# A nanobody against VRR-DNA nuclease

Target, VRR-DNA nuclease: MKIPSWLPAYGDQKFRGPCPPEGAEQITFFNQLRAKYPDSYGVIAIHPRNEGKRTHQQTARQKAEGMTKGASDIIIPGSPAFCCELKRQDHTKSQWQEGQIDYLEYARKQGAFVCVAFGWEAAWEALQEWISITKN

Starting nanobody, numbered sequentially: DVQLVESGGGLVQPGGSLRLSCAASESISSFNSMAWYRQGPGEQRELVAVITRKDWTMYADSVKGRFTISRDNAKNMVYLLMSNLRPEDTAVYYCNRNKEGPWGQGTQVTVSS

Structure prediction before any mutation:
Amino acid sequence: MKIPSWLPAYGDQKFRGPCPPEGAEQITFFNQLRAKYPDSYGVIAIHPRNEGKRTHQQTARQKAEGMTKGASDIIIPGSPAFCCELKRQDHTKSQWQEGQIDYLEYARKQGAFVCVAFGWEAAWEALQEWISITKN
Amino acid sequence: DVQLVESGGGLVQPGGSLRLSCAASESISSFNSMAWYRQGPGEQRELVAVITRKDWTMYADSVKGRFTISRDNAKNMVYLLMSNLRPEDTAVYYCNRNKEGPWGQGTQVTVSS
């Protein structure tokens, strides 16, 4: 998949082969986060959920209640905020969904740490960089 | 411990430019982030700019739009390009790994008409 020049990317962009689906990578990331940071980042990190079968009425209601299409897979409040889009380790098996790039760009303009990560370990690398800058 | 040596400071007139350099004793490509700090007379050391391994950057409001942090992994260097300098930018400038490890001697920047 094509990555905007302004967007930091984590993981091996040359990797090709079998790899877990994005949902499995998300589960692993949040399990690790809650295990490692049970009294901090593991409490406040959120995955905005956009999945599931919905009618037009249900979609409209969720948007009115504050659902944002394209919101990043991993959001952690902070100064700056952390916004990470999680993709498969083999990025050629993933694609951008509607609104995902726009969300990252808007968040970046508000000062957020933004990235795309190819697999949960790449997202973990991004997390460590973000933690390092919050110590300043 | 990583050794960090700052250089490139000097005396400059308001509106002038300087490029500060930070030479590291270890590979900077493995550092999660690097930062420039400054300390004016009688002041506490304050953050000026941050750069991460993947080139996300952040600047103090007082220098935003005038200063640019960058790095060169091949030369093992971190830079601070300072433009349109003002008297209030007068300080000793330091680089560090997010306040980790020992501080270097710094490099003096003096902006005076």

All structures were computed, and every change in binding reflects a model's assessment of the interface rather than a measurement.

## Asn32Gln

Asn32, in the binder's CDR1, rested against the target's helical Gln128 and Glu129. Asn32Gln produced essentially unaltered predicted binding, and the starting design remained the incumbent. The longer amide reached target Glu129 and Ser132, while binder Arg53 lost some contact with the helix, suggesting an even trade.

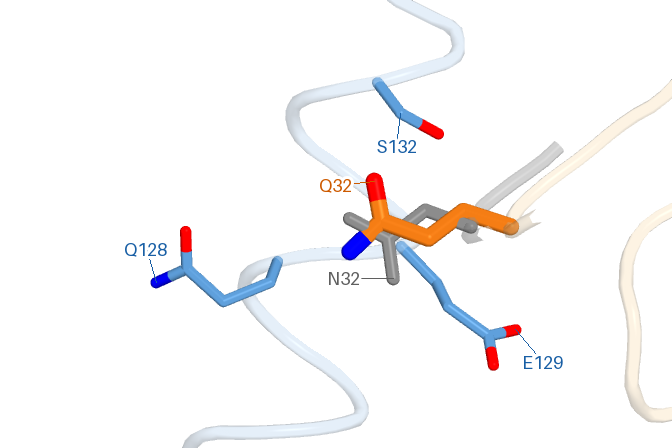
Asn32Gln beside target Gln128, Glu129 and Ser132, with the old side chain gray, the new one orange and target residues blue. Only one of the repeated predictions is pictured each time, with dashes for its possible hydrogen bonds; only those that persist from model to model count as bonds in the text.

## Arg53Gln and Asn98Thr

Arg53, in CDR2, formed salt bridges with target Glu125 and Glu129; Asn98, in CDR3, hydrogen-bonded to the backbone of target Ser132. The predicted outcome for engagement was a loss, and the pair was dropped. The candidate could not be placed reliably. Removing the salt bridges may have mattered in this setting, but neither mutation was isolated.

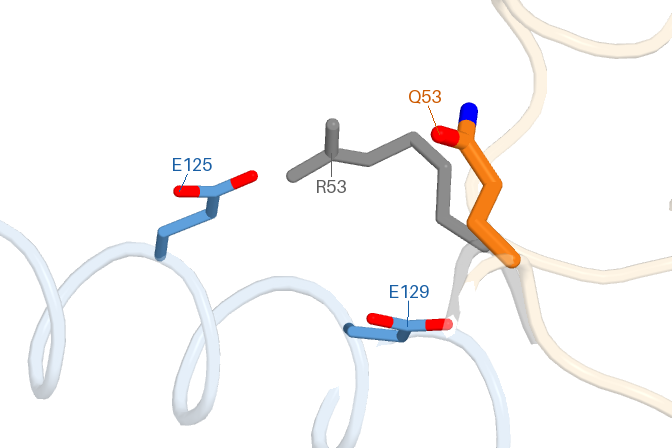
Arg53Gln near target Glu125 and Glu129.

## Ser33Asp and Arg53Tyr

Ser33, in CDR1, hydrogen-bonded to target Ser132, and Arg53 paired with the two helix glutamates. This candidate's modelled grip loosened, so the incumbent stayed. No dependable pose emerged. Adding a negative charge while removing a positive one plausibly suited the acidic helix poorly.

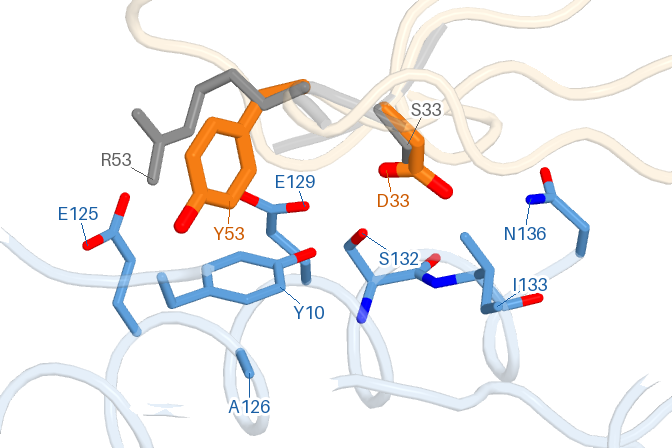
Ser33Asp and Arg53Tyr laid onto the earlier pose, near target Glu125, Glu129 and Ser132.

## Lys99Glu and Glu100Tyr

In CDR3, Lys99 only grazed target Lys135 and Asn136, and Glu100 had no consistent partner. Carrying both mutations, the binder formed a weaker predicted interaction than the incumbent, which was retained. Its placement was uncertain, and the sparse original contacts did not explain the loss.

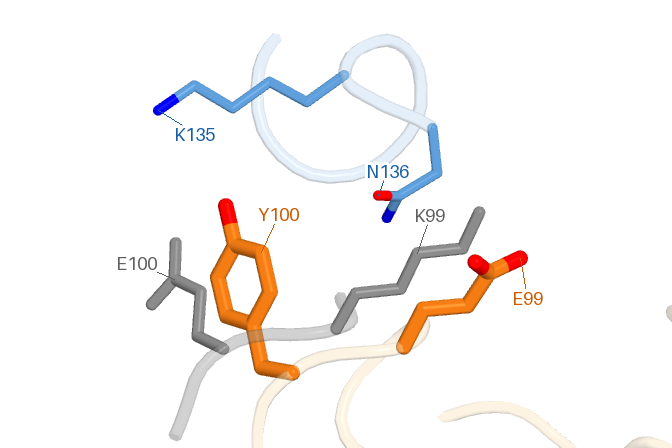
Lys99Glu and Glu100Tyr with target Lys135 and Asn136.

## Ser33Glu and Val50Ala

Ser33 bonded to target Ser132, while Val50, in CDR2, lay against target Ile133. The pair produced weaker predicted binding and was discarded. The model found no convincing arrangement. A carboxylate near target Glu129, reduced cover for Ile133, or both could have been responsible.

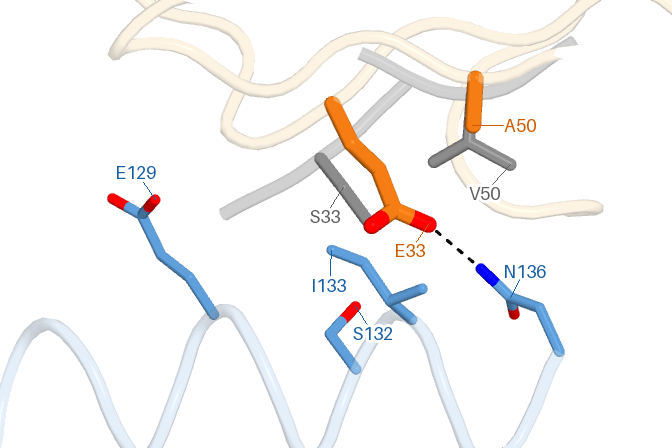
Ser33Glu and Val50Ala near target Glu129, Ser132 and Ile133.

## Lys54Trp and Asn98Tyr

Lys54, in CDR2, leaned on the target's loop residue Tyr10, and Asn98 held the backbone of target Ser132. The computed result was a loss of engagement, leaving the incumbent unchanged. Without a trustworthy pose, crowding by the two large rings was only a possible explanation.

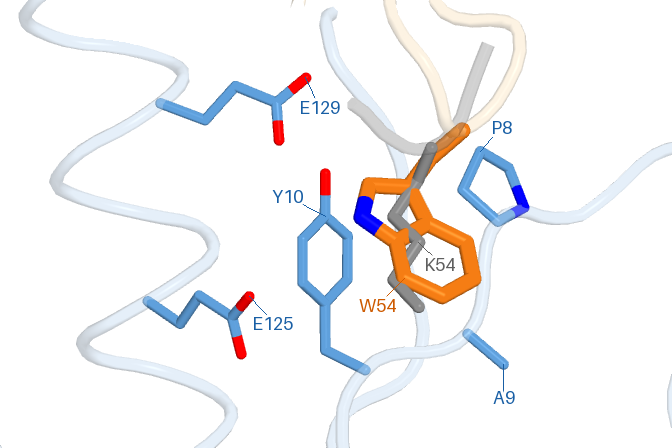
Lys54Trp beside target Pro8, Ala9 and Tyr10.

## Trp56Gln and Asn98Thr

Trp56, in CDR2, covered target Pro80, Ala112, Phe113 and Ile133 and bonded to the Ala112 backbone. Asn98 still engaged target Ser132. The predicted grip tightened, and this candidate became the incumbent.

Gln56 touched target Pro8 and Phe113 and hydrogen-bonded to the backbone of Val114, in a strand. Thr98 bonded to target Ser132 and contacted Ile133. Nearby, binder Met58 reached target Pro80, Lys54 bonded to the backbone of target Ala9, and Ser33 switched from target Ser132 to Glu129. Removing the bulky indole may have let CDR2 settle more favorably, although the two mutations' contributions could not be separated.

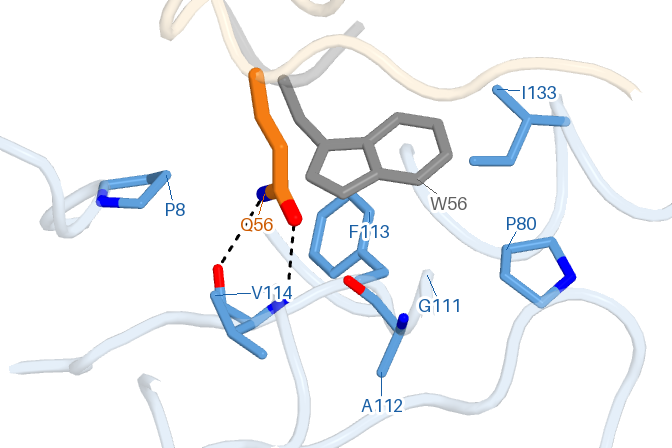
Trp56Gln among target Pro8, Pro80, Ala112, Phe113, Val114 and Ile133.

## Thr52Leu and Thr98Leu

Thr52, in CDR2, sat against target Phe113 and Glu129, while Thr98 engaged target Ser132 and Ile133. With both leucines, the modelled interaction was weaker than the incumbent's, and neither was kept. The pose shifted: Leu52 retained only Phe113, and Leu98 touched Glu129, Ser132 and Ile133 without a hydrogen bond. Binder Arg53 and Lys54 also lost backbone hydrogen bonds, though Arg53 gained another. The larger side chains probably displaced a close polar fit.

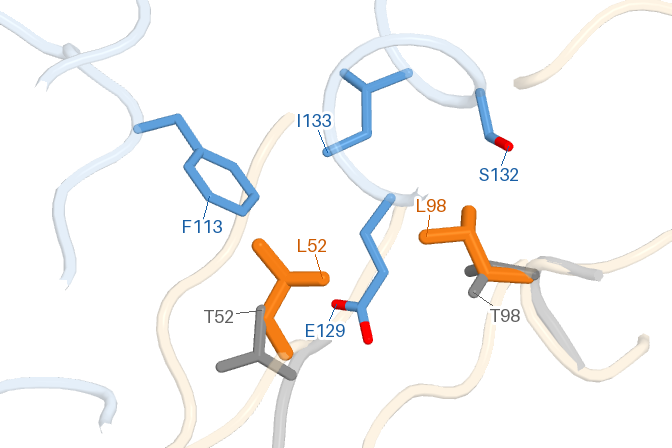
Thr52Leu and Thr98Leu near target Phe113, Glu129, Ser132 and Ile133, with the old binder laid onto the new pose.

## Val50Ile and Lys99Ser

Val50 contacted target Ile133, and Lys99 now rested on target Ser132. These mutations produced weaker predicted binding and were set aside. Ile50 kept the same partner, whereas Ser99 scarcely reached target Ser132 and Asn136. The lysine's reach or charge may have been missed, though a cost from isoleucine could not be excluded.

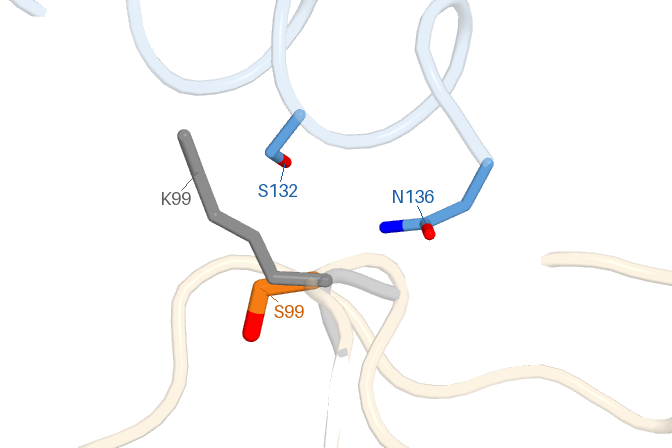
Lys99Ser near target Ser132 and Asn136.

## Val50Pro and Arg53Gln

Val50 lay on target Ile133; Arg53 made a salt bridge with target Glu125 and a backbone hydrogen bond to Glu129. The predicted outcome for engagement was an improvement, giving a new incumbent.

Pro50 preserved the Ile133 contact. Gln53 hydrogen-bonded to both glutamates and kept the backbone bond, although binder Thr98 lost its contacts and Ser33 its hydrogen bond. A neutral amide could apparently serve this acidic patch. Arg53Gln had earlier appeared in a losing pair, so its value probably depended on the surrounding residues.

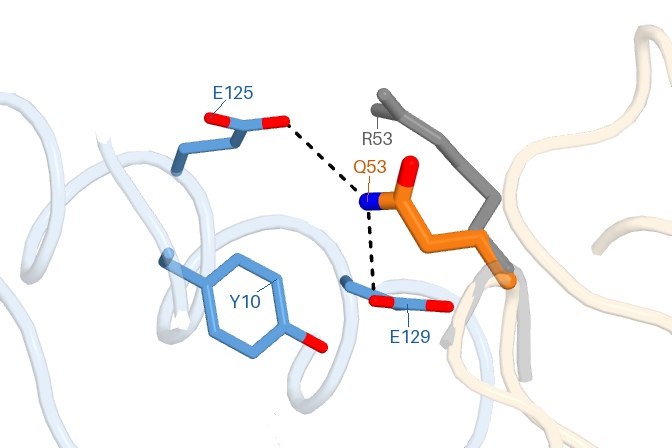
Arg53Gln with target Tyr10, Glu125 and Glu129.

## Met58Phe

Met58, in CDR2, lay across target Pro80, Ala112 and Phe113. The variant's computed grip tightened, and it took over as incumbent. Phe58 kept all three partners and added target Ile133, while binder Ser33 and Thr98 recovered their hydrogen bonds. The ring likely filled this hydrophobic patch more completely, covering the residues Trp56 had once touched. As a lone mutation, it could be credited with the gain.

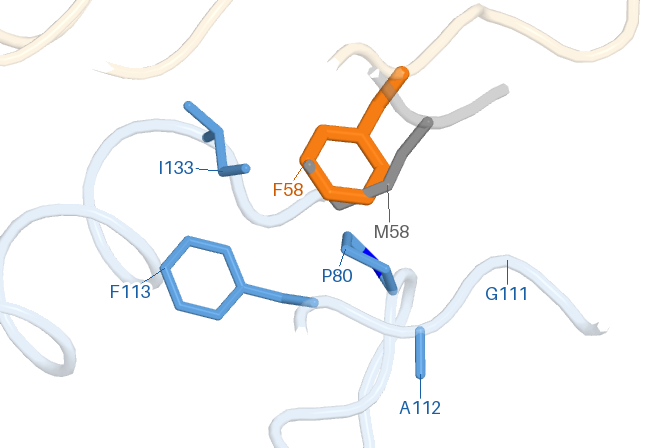
Met58Phe against target Pro80, Ala112, Phe113 and Ile133.

## Ser33Lys

Ser33 was hydrogen-bonded to target Glu129. Carrying lysine there, the binder made a weaker predicted interaction than the incumbent, so serine stayed. Lys33 did not pair with the glutamate, instead contacting target Ser132 and Ile133 and bonding to the Ser132 backbone. Binder Gln53 lost hydrogen bonds to both glutamates and its contact with target Tyr10, suggesting that the long side chain disturbed its neighbors.

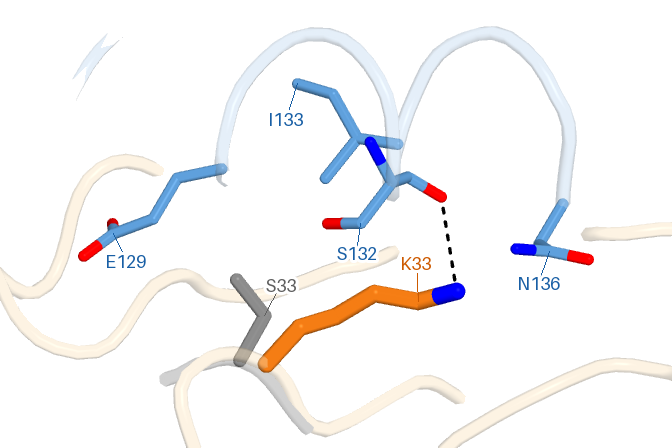
Ser33Lys near target Glu129, Ser132 and Ile133.

## Gln53Ile and Lys54Phe

Gln53 bonded to target Glu125 and Glu129 and touched Tyr10. Lys54 lay along target Pro8 and Tyr10 and bonded to the Ala9 backbone. The pair produced far weaker predicted binding and was rejected. Ile53 kept only its packing and backbone bond with Glu129; Phe54 touched all three loop residues but made no hydrogen bond. Nonpolar contact apparently could not replace the lost polar interactions.

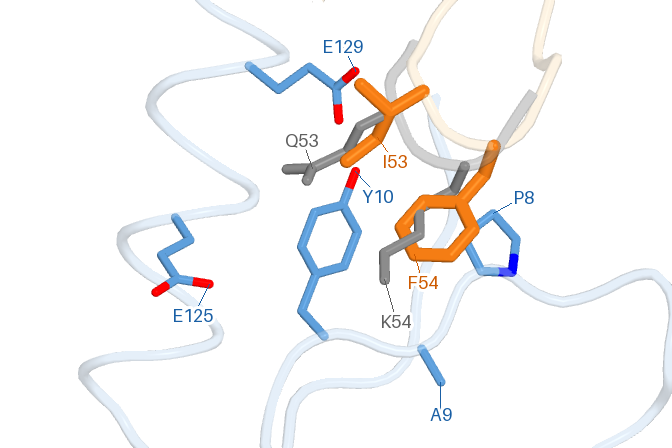
Gln53Ile and Lys54Phe near target Pro8, Ala9, Tyr10, Glu125 and Glu129.

## Ser33Gly and Glu100Lys

Ser33 bonded to target Glu129, whereas Glu100 still lacked a regular partner. The modelled outcome was improved engagement, and both mutations entered the incumbent. Gly33 hardly met the target and Lys100 made no lasting contact, though binder Lys99 now reached target Gln128. Direct contacts explained little. Extra room at position 33, or a more positive charge facing the acidic helix, may have helped.

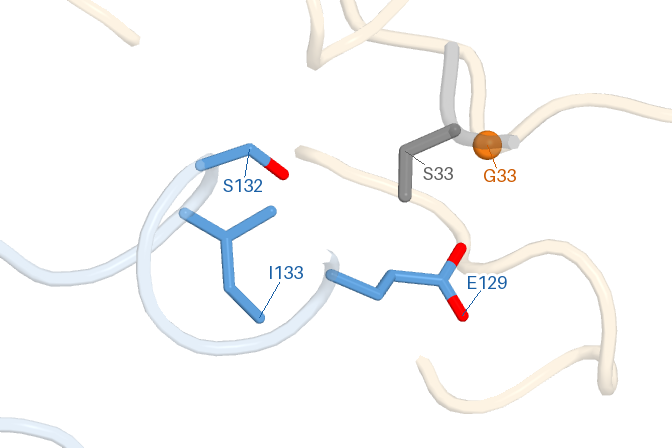
Ser33Gly near target Glu129, Ser132 and Ile133.

## Lys54Asn

Lys54 still spanned target Pro8 and Tyr10 and bonded to the Ala9 backbone. The predicted grip loosened sharply, and the incumbent stood. Asn54 kept Pro8 and the hydrogen bond but lost Tyr10, and binder Lys99 left target Gln128. The backbone bond alone was evidently insufficient: lysine's long chain, its charge, or both seemed important.

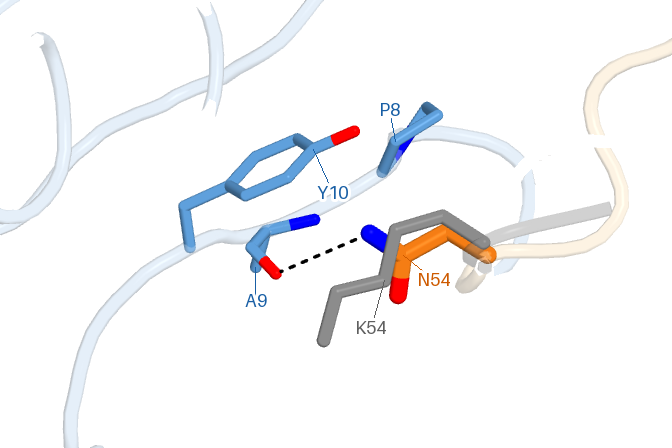
Lys54Asn beside target Pro8, Ala9 and Tyr10.

## The final design

The best design carried Ser33Gly, Val50Pro, Arg53Gln, Trp56Gln, Met58Phe, Asn98Thr and Glu100Lys. It was predicted to bind far better than the start, with a confidently modelled interface.

Final sequence: DVQLVESGGGLVQPGGSLRLSCAASESISSFNGMAWYRQGPGEQRELVAPITQKDQTFYADSVKGRFTISRDNAKNMVYLLMSNLRPEDTAVYYCNRTKKGPWGQGTQVTVSS

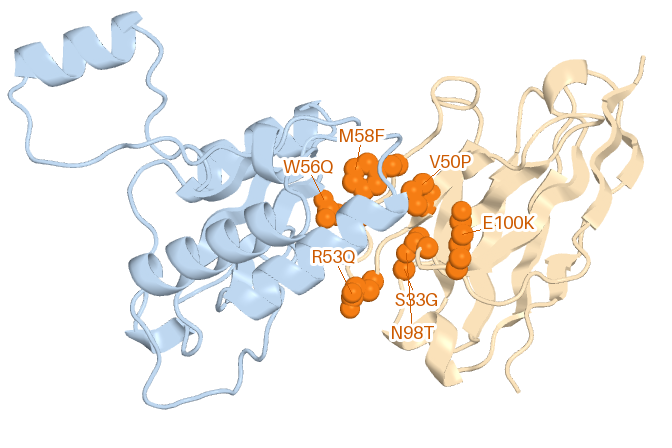
The final complex, with the target pale blue, the binder pale orange and side chains differing from the start as orange spheres.

## What the target wants

The predictions favored an interface carried mainly by CDR2. The target's hydrophobic patch of Pro80, Ala112, Phe113 and Ile133 suited an aromatic ring at binder position 58, with Leu47 and Pro50 also covering Ile133. Binder Gln56 supplied a hydrogen bond to the target's Val114 backbone, and Lys54 combined packing on target Pro8 and Tyr10 with a bond to Ala9.

Along the target helix, the models preferred a hydrogen-bond donor at binder position 53 for Glu125 and Glu129, compact threonines at 52 and 98, and lysine at 99 against Gln128. Framework Asp61 added a salt bridge to target Lys135.

The predictions argued most directly against shortening binder Lys54 or placing lysine at 33, where glycine or serine fitted. Acids at 33, aromatics at 54, hydrophobic residues at 53 and bulk at 52 or 98 also fared poorly, but only in paired mutations, so those cautions were less certain.